Substitutions in a minibinder against a carboxymuconolactone decarboxylase-like protein

The target is a carboxymuconolactone decarboxylase-like domain-containing protein from Pseudomonadota.

Target sequence: MSFESDEKRLKKGTEILKKLNFLHKAEGSFSTDFRSHTIETLFGTVWTRPGLEIQERSMITLAGLIALNRENELRLHFRGARNLGLSKEKIEEIIFHLAHYAGWPNAVTSGKVLEEVWKEMDDEENSEG

Starting binder: GLSPKALDDLRRELAEGIRKGYSRTDAVVNFLADWMDDTGREPSDDEWATILRVARDAYDEAEAAQ

Modelled complex:
């Protein structure tokens, strides 16, 4: 097992961010060291591990965010999931499942965020096309 | 290959990052976010090599000047 260089982790993390369409820095982002660590480590080494496919990692991320009721991060990751090819129907099944494990109010909130994100992305695609 | 405009944009973003205390990684990704929007594609291996070399040189030069 070889240690990957910082440059290789940056390249790999950027490739993951591109697939998720997360390259643009969020307004109000804090500490650039935190962002660099996120890109190089989370996206560059965790999201690239072979034990789960990228879509599976996205679904696990959604499940955690739904359970923790993280609306802002859900908005971001619903977009990421769609960009990875996950269907709305599959995400709705994830929400339905988690209503029974993480709570019905979290499921209702997550469903509303999903509807908003999907409409926004549909509108963006129609305006471009 | 990166166009002359893209190289200028990269160097401007690196200079801004150095001035504001951004990491090299952060400056490179800030450049790439706009560049990929403009071009609709990811960098080739040769383009990546150029981006990383230019970024490394800029940050190394800034540290040596301190």
């Amino acid at each position: 097992m070889s240690f990957e260089s910082d440059e290789k982790r940056l390249k790999k993390g950027t490739e993951i961010l591109k697939k998720l369409n997360f390259l643009h820095k969020a307004e109000g982002s804090f500490s650039t060291d935190f962002r660099s660590h996120t890109i190089e480590t989370l996206f560059g080494t965790v999201w690239t591990r072979p034990g789960l496919e990228i879509q599976e990692r996205s679904m696990i991320t959604l499940a955690g965010l739904i359970a923790l009721n993280r609306e802002n991060e859900l908005r971001l990751h619903f977009r990421g999931a769609r960009n990875l090819g996950l269907s709305k129907e599959k995400i709705e099944e994830i929400i339905f499942h988690l209503a029974h494990y993480a709570g019905w109010p979290n499921a209702v909130t997550s469903g509303k965020v999903l509807e908003e994100v999907w409409k926004e992305m549909d509108d963006e695609e129609n305006s471009e096309g | 290959g990166l166009s002359p405009k893209a190289l200028d944009d990269l160097r401007r973003e690196l200079a801004e990052g150095i001035r504001k205390g951004y990491s090299r990684t952060d400056a490179v990704v800030n450049f790439l976010a706009d560049w990929m929007d403009d071009t609709g594609r990811e960098p080739s291996d040769d383009e990546w090599a150029t981006i990383l070399r230019v970024a490394r040189d800029a940050y190394d030069e800034a540290e040596a000047a301190q």

All structures and outcomes here were computed by a prediction model, not measured, and real binding may differ.

The first trial was Y22N/E42R, in two binder loops. Y22 had grazed the target's K25 and T32, while E42 lay against target K18, close to the similarly charged E15. With this pair, the binder ended up with worse predicted binding, so the starting sequence remained the working design. N22 rested on T32, but R42 lost K18 and only brushed E15. Arginine may be unwelcome beside that lysine, though either substitution could have been responsible.

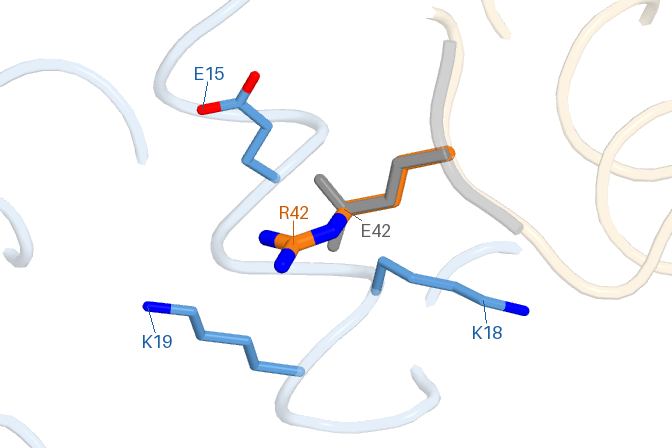
E42R near target E15, K18 and K19, with the old side chain in gray, the new one in orange and target residues in blue. These views use one predicted model apiece and draw its polar contacts as dashes; a bond that most other predictions lack is treated as absent in the text.

Next came T25N/L52F. T25, in the binder's second helix, had touched target L10, S36 and I39 and hydrogen-bonded to E40; L52, in the third helix, had touched target E7. Together they greatly improved predicted binding and were carried forward. N25 hydrogen-bonded to both D6 and E40 of the target, and F52 reached F3 and L10 as well as E7. Binder R24 also gained salt bridges to target D6 and E7. An amide donor between acids and a ring over a hydrophobic patch both make sense, but the credit could not be divided.

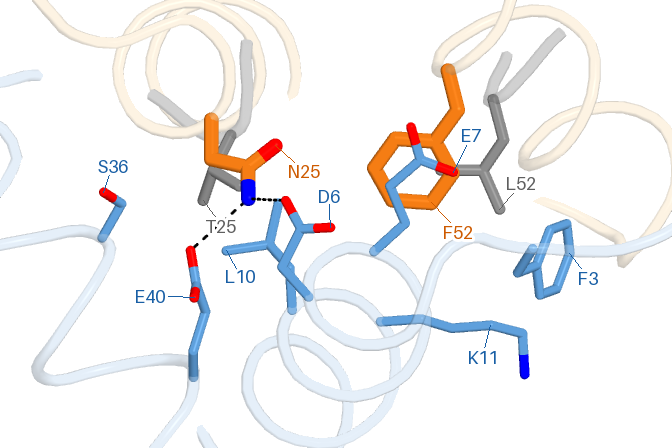
T25N/L52F with target F3, D6, E7, L10 and E40.

In S23H/N30R, the loop serine had hydrogen-bonded to target S36, and the second-helix asparagine to target R35 and the A26 backbone. The variant's predicted affinity sank below the working design's. H23 made only glancing contacts, R30 put a positive charge beside target K25, and binder D26 lost its salt bridge to target R35. Repulsion in this basic region was a plausible cause.

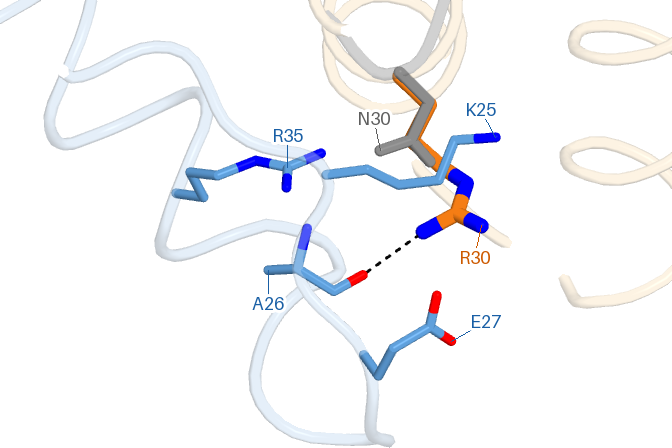
N30R with target K25, A26 and R35.

M36N/S44D replaced a second-helix methionine lying across target T14, K18 and L23, plus a loop serine with no lasting target contact. The binder was predicted to bind about as well as before, and the pair was not kept. N36 gave up T14 but hydrogen-bonded to K18, perhaps an even trade, while D44 stayed clear of the target.

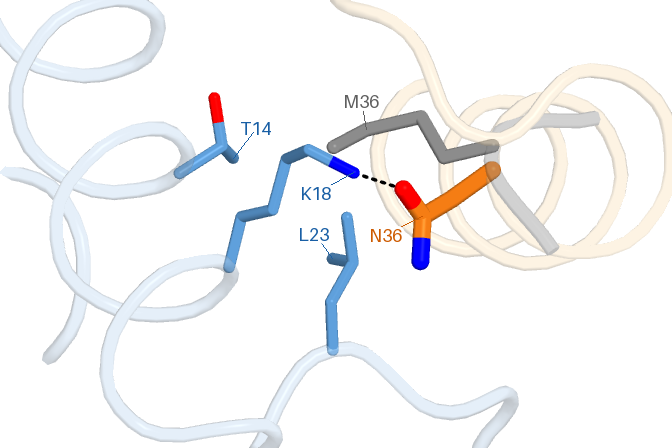
M36N with target T14, K18 and L23.

W48S changed a third-helix tryptophan that rested against target K11 and T14. Introduced alone, it severely impaired predicted binding. Serine kept only K11, and binder R24 lost its salt bridges to target D6 and E7. The broad indole probably covers the nonpolar parts of these side chains and steadies the whole binder, which a small polar residue cannot do.

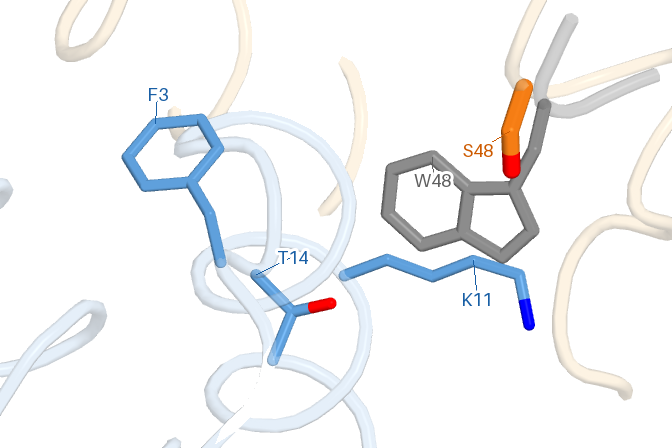
W48S with target F3, K11 and T14.

Y22F/R53Y altered a loop residue and a third-helix residue, neither in consistent contact with the target at that stage. Predicted affinity fell below that of the working design. F22 settled on target T32 and Y53 touched nothing on the target, while binder S23 lost its hydrogen bond to target S36. These small shifts do not clearly explain the decline.

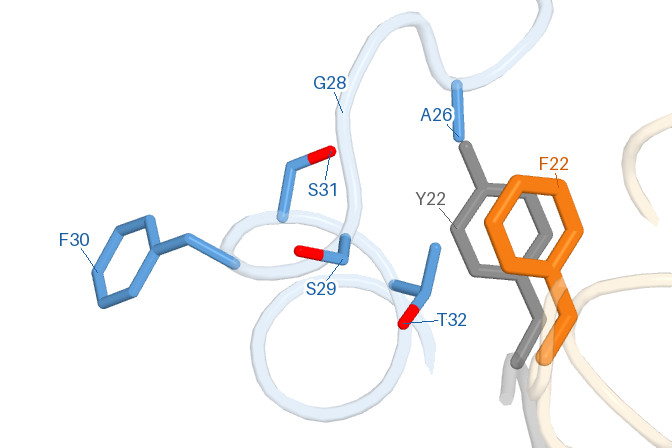
Y22F beside target A26 and the G28 to T32 stretch.

M36N was then tried alone, again replacing the methionine over target T14, K18 and L23. Modelled binding came out about the same, and M36 stayed. The asparagine hydrogen-bonded to K18 and retained L23, while binder L32 picked up T14. Apparently this position can engage the lysine either through its carbon chain or through its amino group.

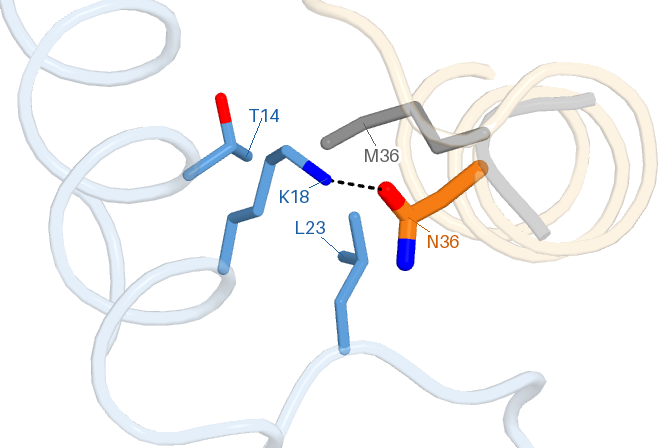
The single substitution M36N with target T14, K18 and L23.

A49L/F52Y changed the third helix, where A49 touched target M1 and F52 covered target F3, E7 and L10. The pair weakened predicted binding sharply. L49 merely brushed E7, and Y52 kept E7 but lost F3 and L10. A hydroxyl may fit poorly on that hydrophobic patch, or the larger leucine may have displaced the helix.

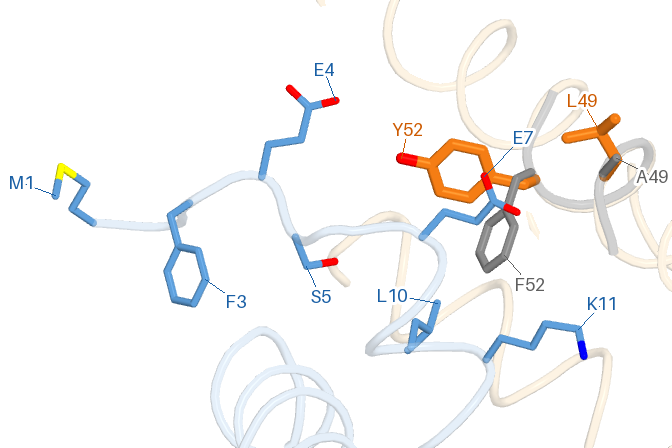
A49L/F52Y with target M1, F3, E7 and L10.

E42Y replaced the loop glutamate lying against target E15 and K18. Predicted affinity stayed level with the working design, which was retained. Y42 lay on target T14 and E15 and hydrogen-bonded to the K11 backbone, but left K18, and binder N25 lost its bond to target D6. Gains and losses may have cancelled; removing the acid beside E15 was not enough in itself.

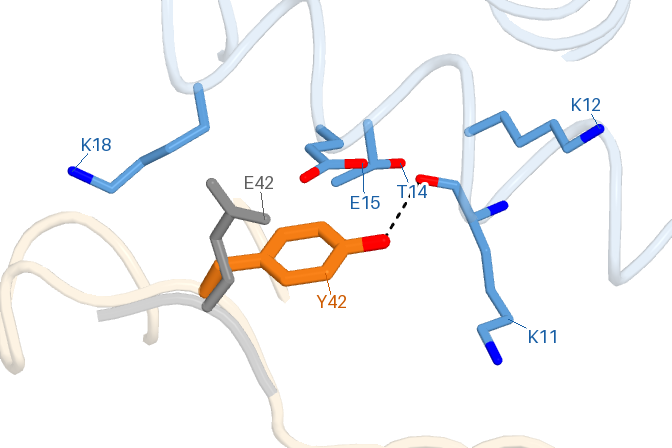
E42Y with target K11, T14, E15 and K18.

F52L/R56L replaced the ring over target F3, E7 and L10 and the third-helix arginine salt-bridged to E7. The binder ended up far worse in predicted binding. L52 reached only E7, L56 lost touch with the target, and binder R24 and N25 both let go of target D6. Reduced hydrophobic coverage and the missing charge pair probably both mattered.

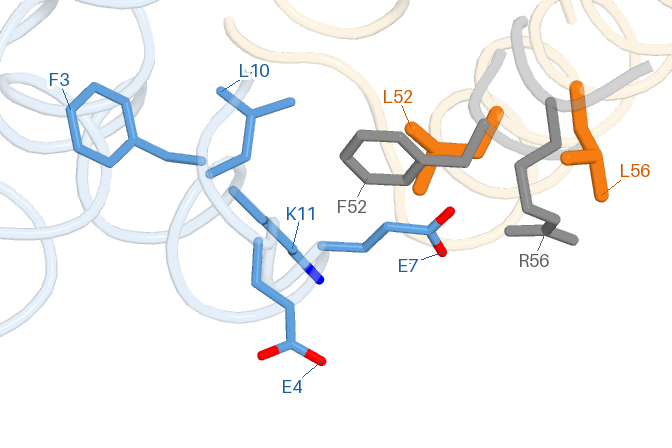
F52L/R56L with target F3, E7 and L10.

L32K changed a second-helix leucine in only light contact with target T14 and L23. It badly impaired predicted binding, and the model could not place the binder with confidence, so there were no reliable new contacts to read. The leucine may support the binder's own core or occupy a sheltered spot where a charge is costly.

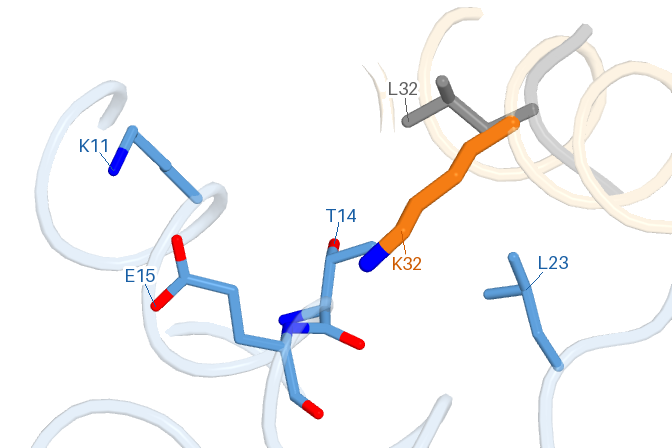
L32K, laid onto the earlier design's pose, with target K11, T14, E15 and L23.

S23H/E42L changed the serine bonded to target S36 and the glutamate against target E15 and K18. Predicted affinity rose, and this became the working design. H23 lay against target D33 and made a backbone-to-backbone hydrogen bond with T32. L42 spanned target T14, E15 and K18, suggesting that leucine suits their carbon-rich stems while avoiding repulsion from E15. Neither substitution was tested alone, and S23H had fared worse alongside N30R.

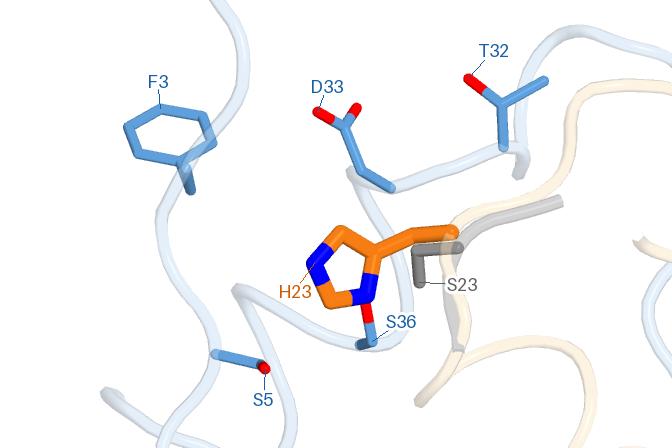
S23H with target T32, D33 and S36.

In N25V/R56H, the asparagine had touched target L10 and hydrogen-bonded to E40, and the arginine had paired with target E7. The binder was predicted to bind much worse. V25 touched L10 and S36 but could not bond to E40, H56 made no lasting contact, and binder H23 swung from target T32 and D33 toward F3. Losing partners for both acids likely loosened this end of the interface.

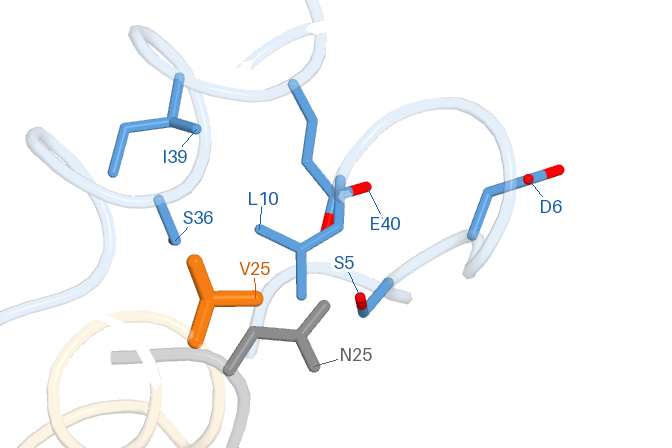
N25V with target L10, S36 and E40.

D26N replaced a second-helix aspartate that formed a salt bridge with target R35 and hydrogen-bonded to the S36 backbone. On its own it improved predicted binding and was carried forward. N26 bonded to the target's S31 backbone and lay against T32 and D33, while the backbone of binder H23 bonded to D33. The salt bridge was apparently dispensable: a neutral amide can donate to backbone carbonyls and approach D33 without repulsion.

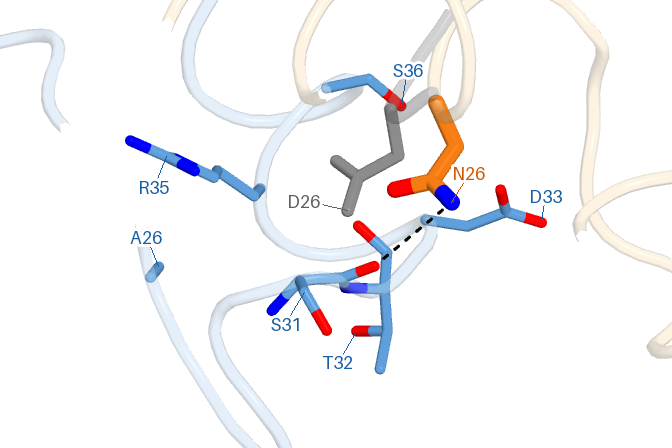
D26N with target S31, T32, D33, R35 and S36.

Y22M/D45P replaced the loop tyrosine, now resting on target T32 and D33, and a third-helix aspartate salt-bridged to target K11. Predicted affinity dropped far below the working design's. M22 kept only T32, P45 offered K11 nothing, and binder R24 lost target E7. The lost ring and charge pair could each have contributed, as could proline's constraint on the backbone.

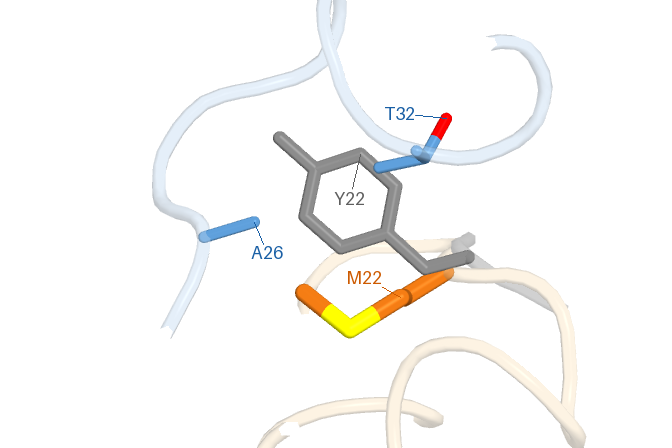
Y22M with target A26 and T32, the old binder laid onto the new pose.

N25V/M36I changed the asparagine at target L10 and E40 and the methionine over target T14 and K18. Modelled binding ended up much worse. V25 kept only L10, and I36 only K18. Both valine variants had now lost the E40 bond and fared poorly, pointing to a need for polarity at position 25. Since asparagine had been tolerated at 36 without touching T14, any harm from isoleucine more likely came from its branched shape.

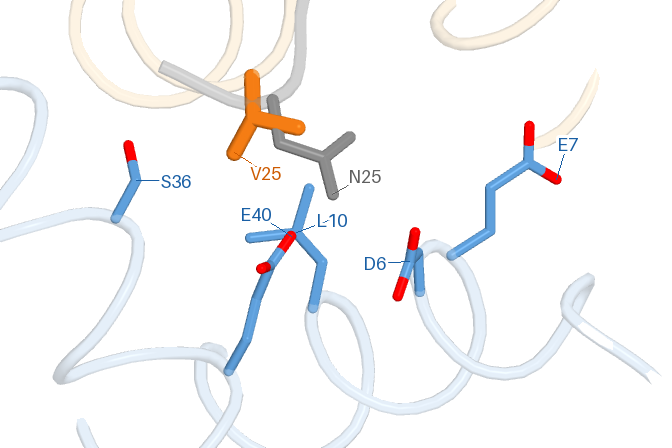
N25V with target D6, L10 and E40.

R24A/V29A shortened two second-helix residues: R24 paired with target E7, and V29 nestled among target L10, R35, S36 and I39. The pair strongly impaired predicted binding. A24 no longer reached the target, and A29 only grazed R35 and I39. A lost salt bridge and an underfilled hydrophobic site were both likely costs.

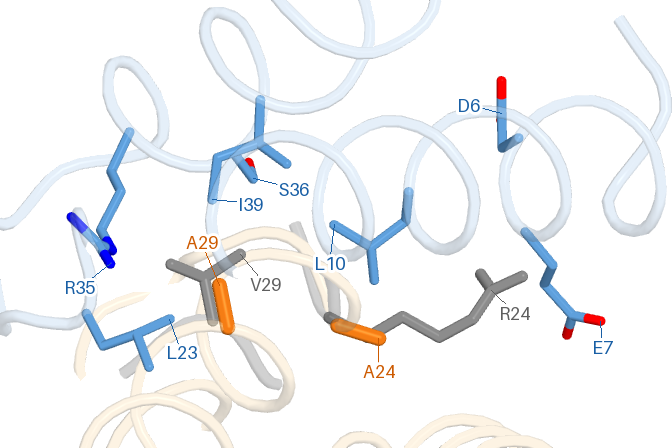
R24A/V29A with target E7, L10, R35, S36 and I39.

The best design overall carried S23H/T25N/D26N/E42L/L52F. Its predicted binding was far better than the starting binder's, and its interface was modelled with confidence.

Final binder: GLSPKALDDLRRELAEGIRKGYHRNNAVVNFLADWMDDTGRLPSDDEWATIFRVARDAYDEAEAAQ

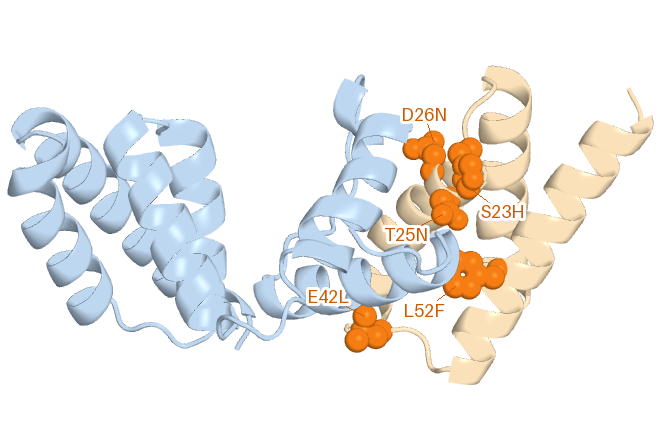
The final complex, with the target in pale blue, the binder in pale orange and side chains that differ from the start as orange spheres.

For this target, the predictions favor nonpolar coverage along its L10 to K18 helix: binder V29 between target L10 and I39, phenylalanine at 52 over L10, tryptophan at 48 over K11 and T14, and leucine at 42 across T14, E15 and K18. Around that, they favor binder R24 and R56 facing target E7, binder D45 facing K11, and an amide at 25 for E40. Near target S31 to D33, they favor a neutral amide at 26, accompanied by binder Y22 and H23. Position 36 accepted methionine or asparagine.

The clearest things to avoid, according to the predictions, are serine in place of the binder's W48 and lysine in place of its L32, each tested alone. Paired substitutions argue less firmly against valine at 25, leucine or tyrosine at 52, alanine at 29, arginine next to target K18 or K25, and removing the charged partners of target E7 and K11.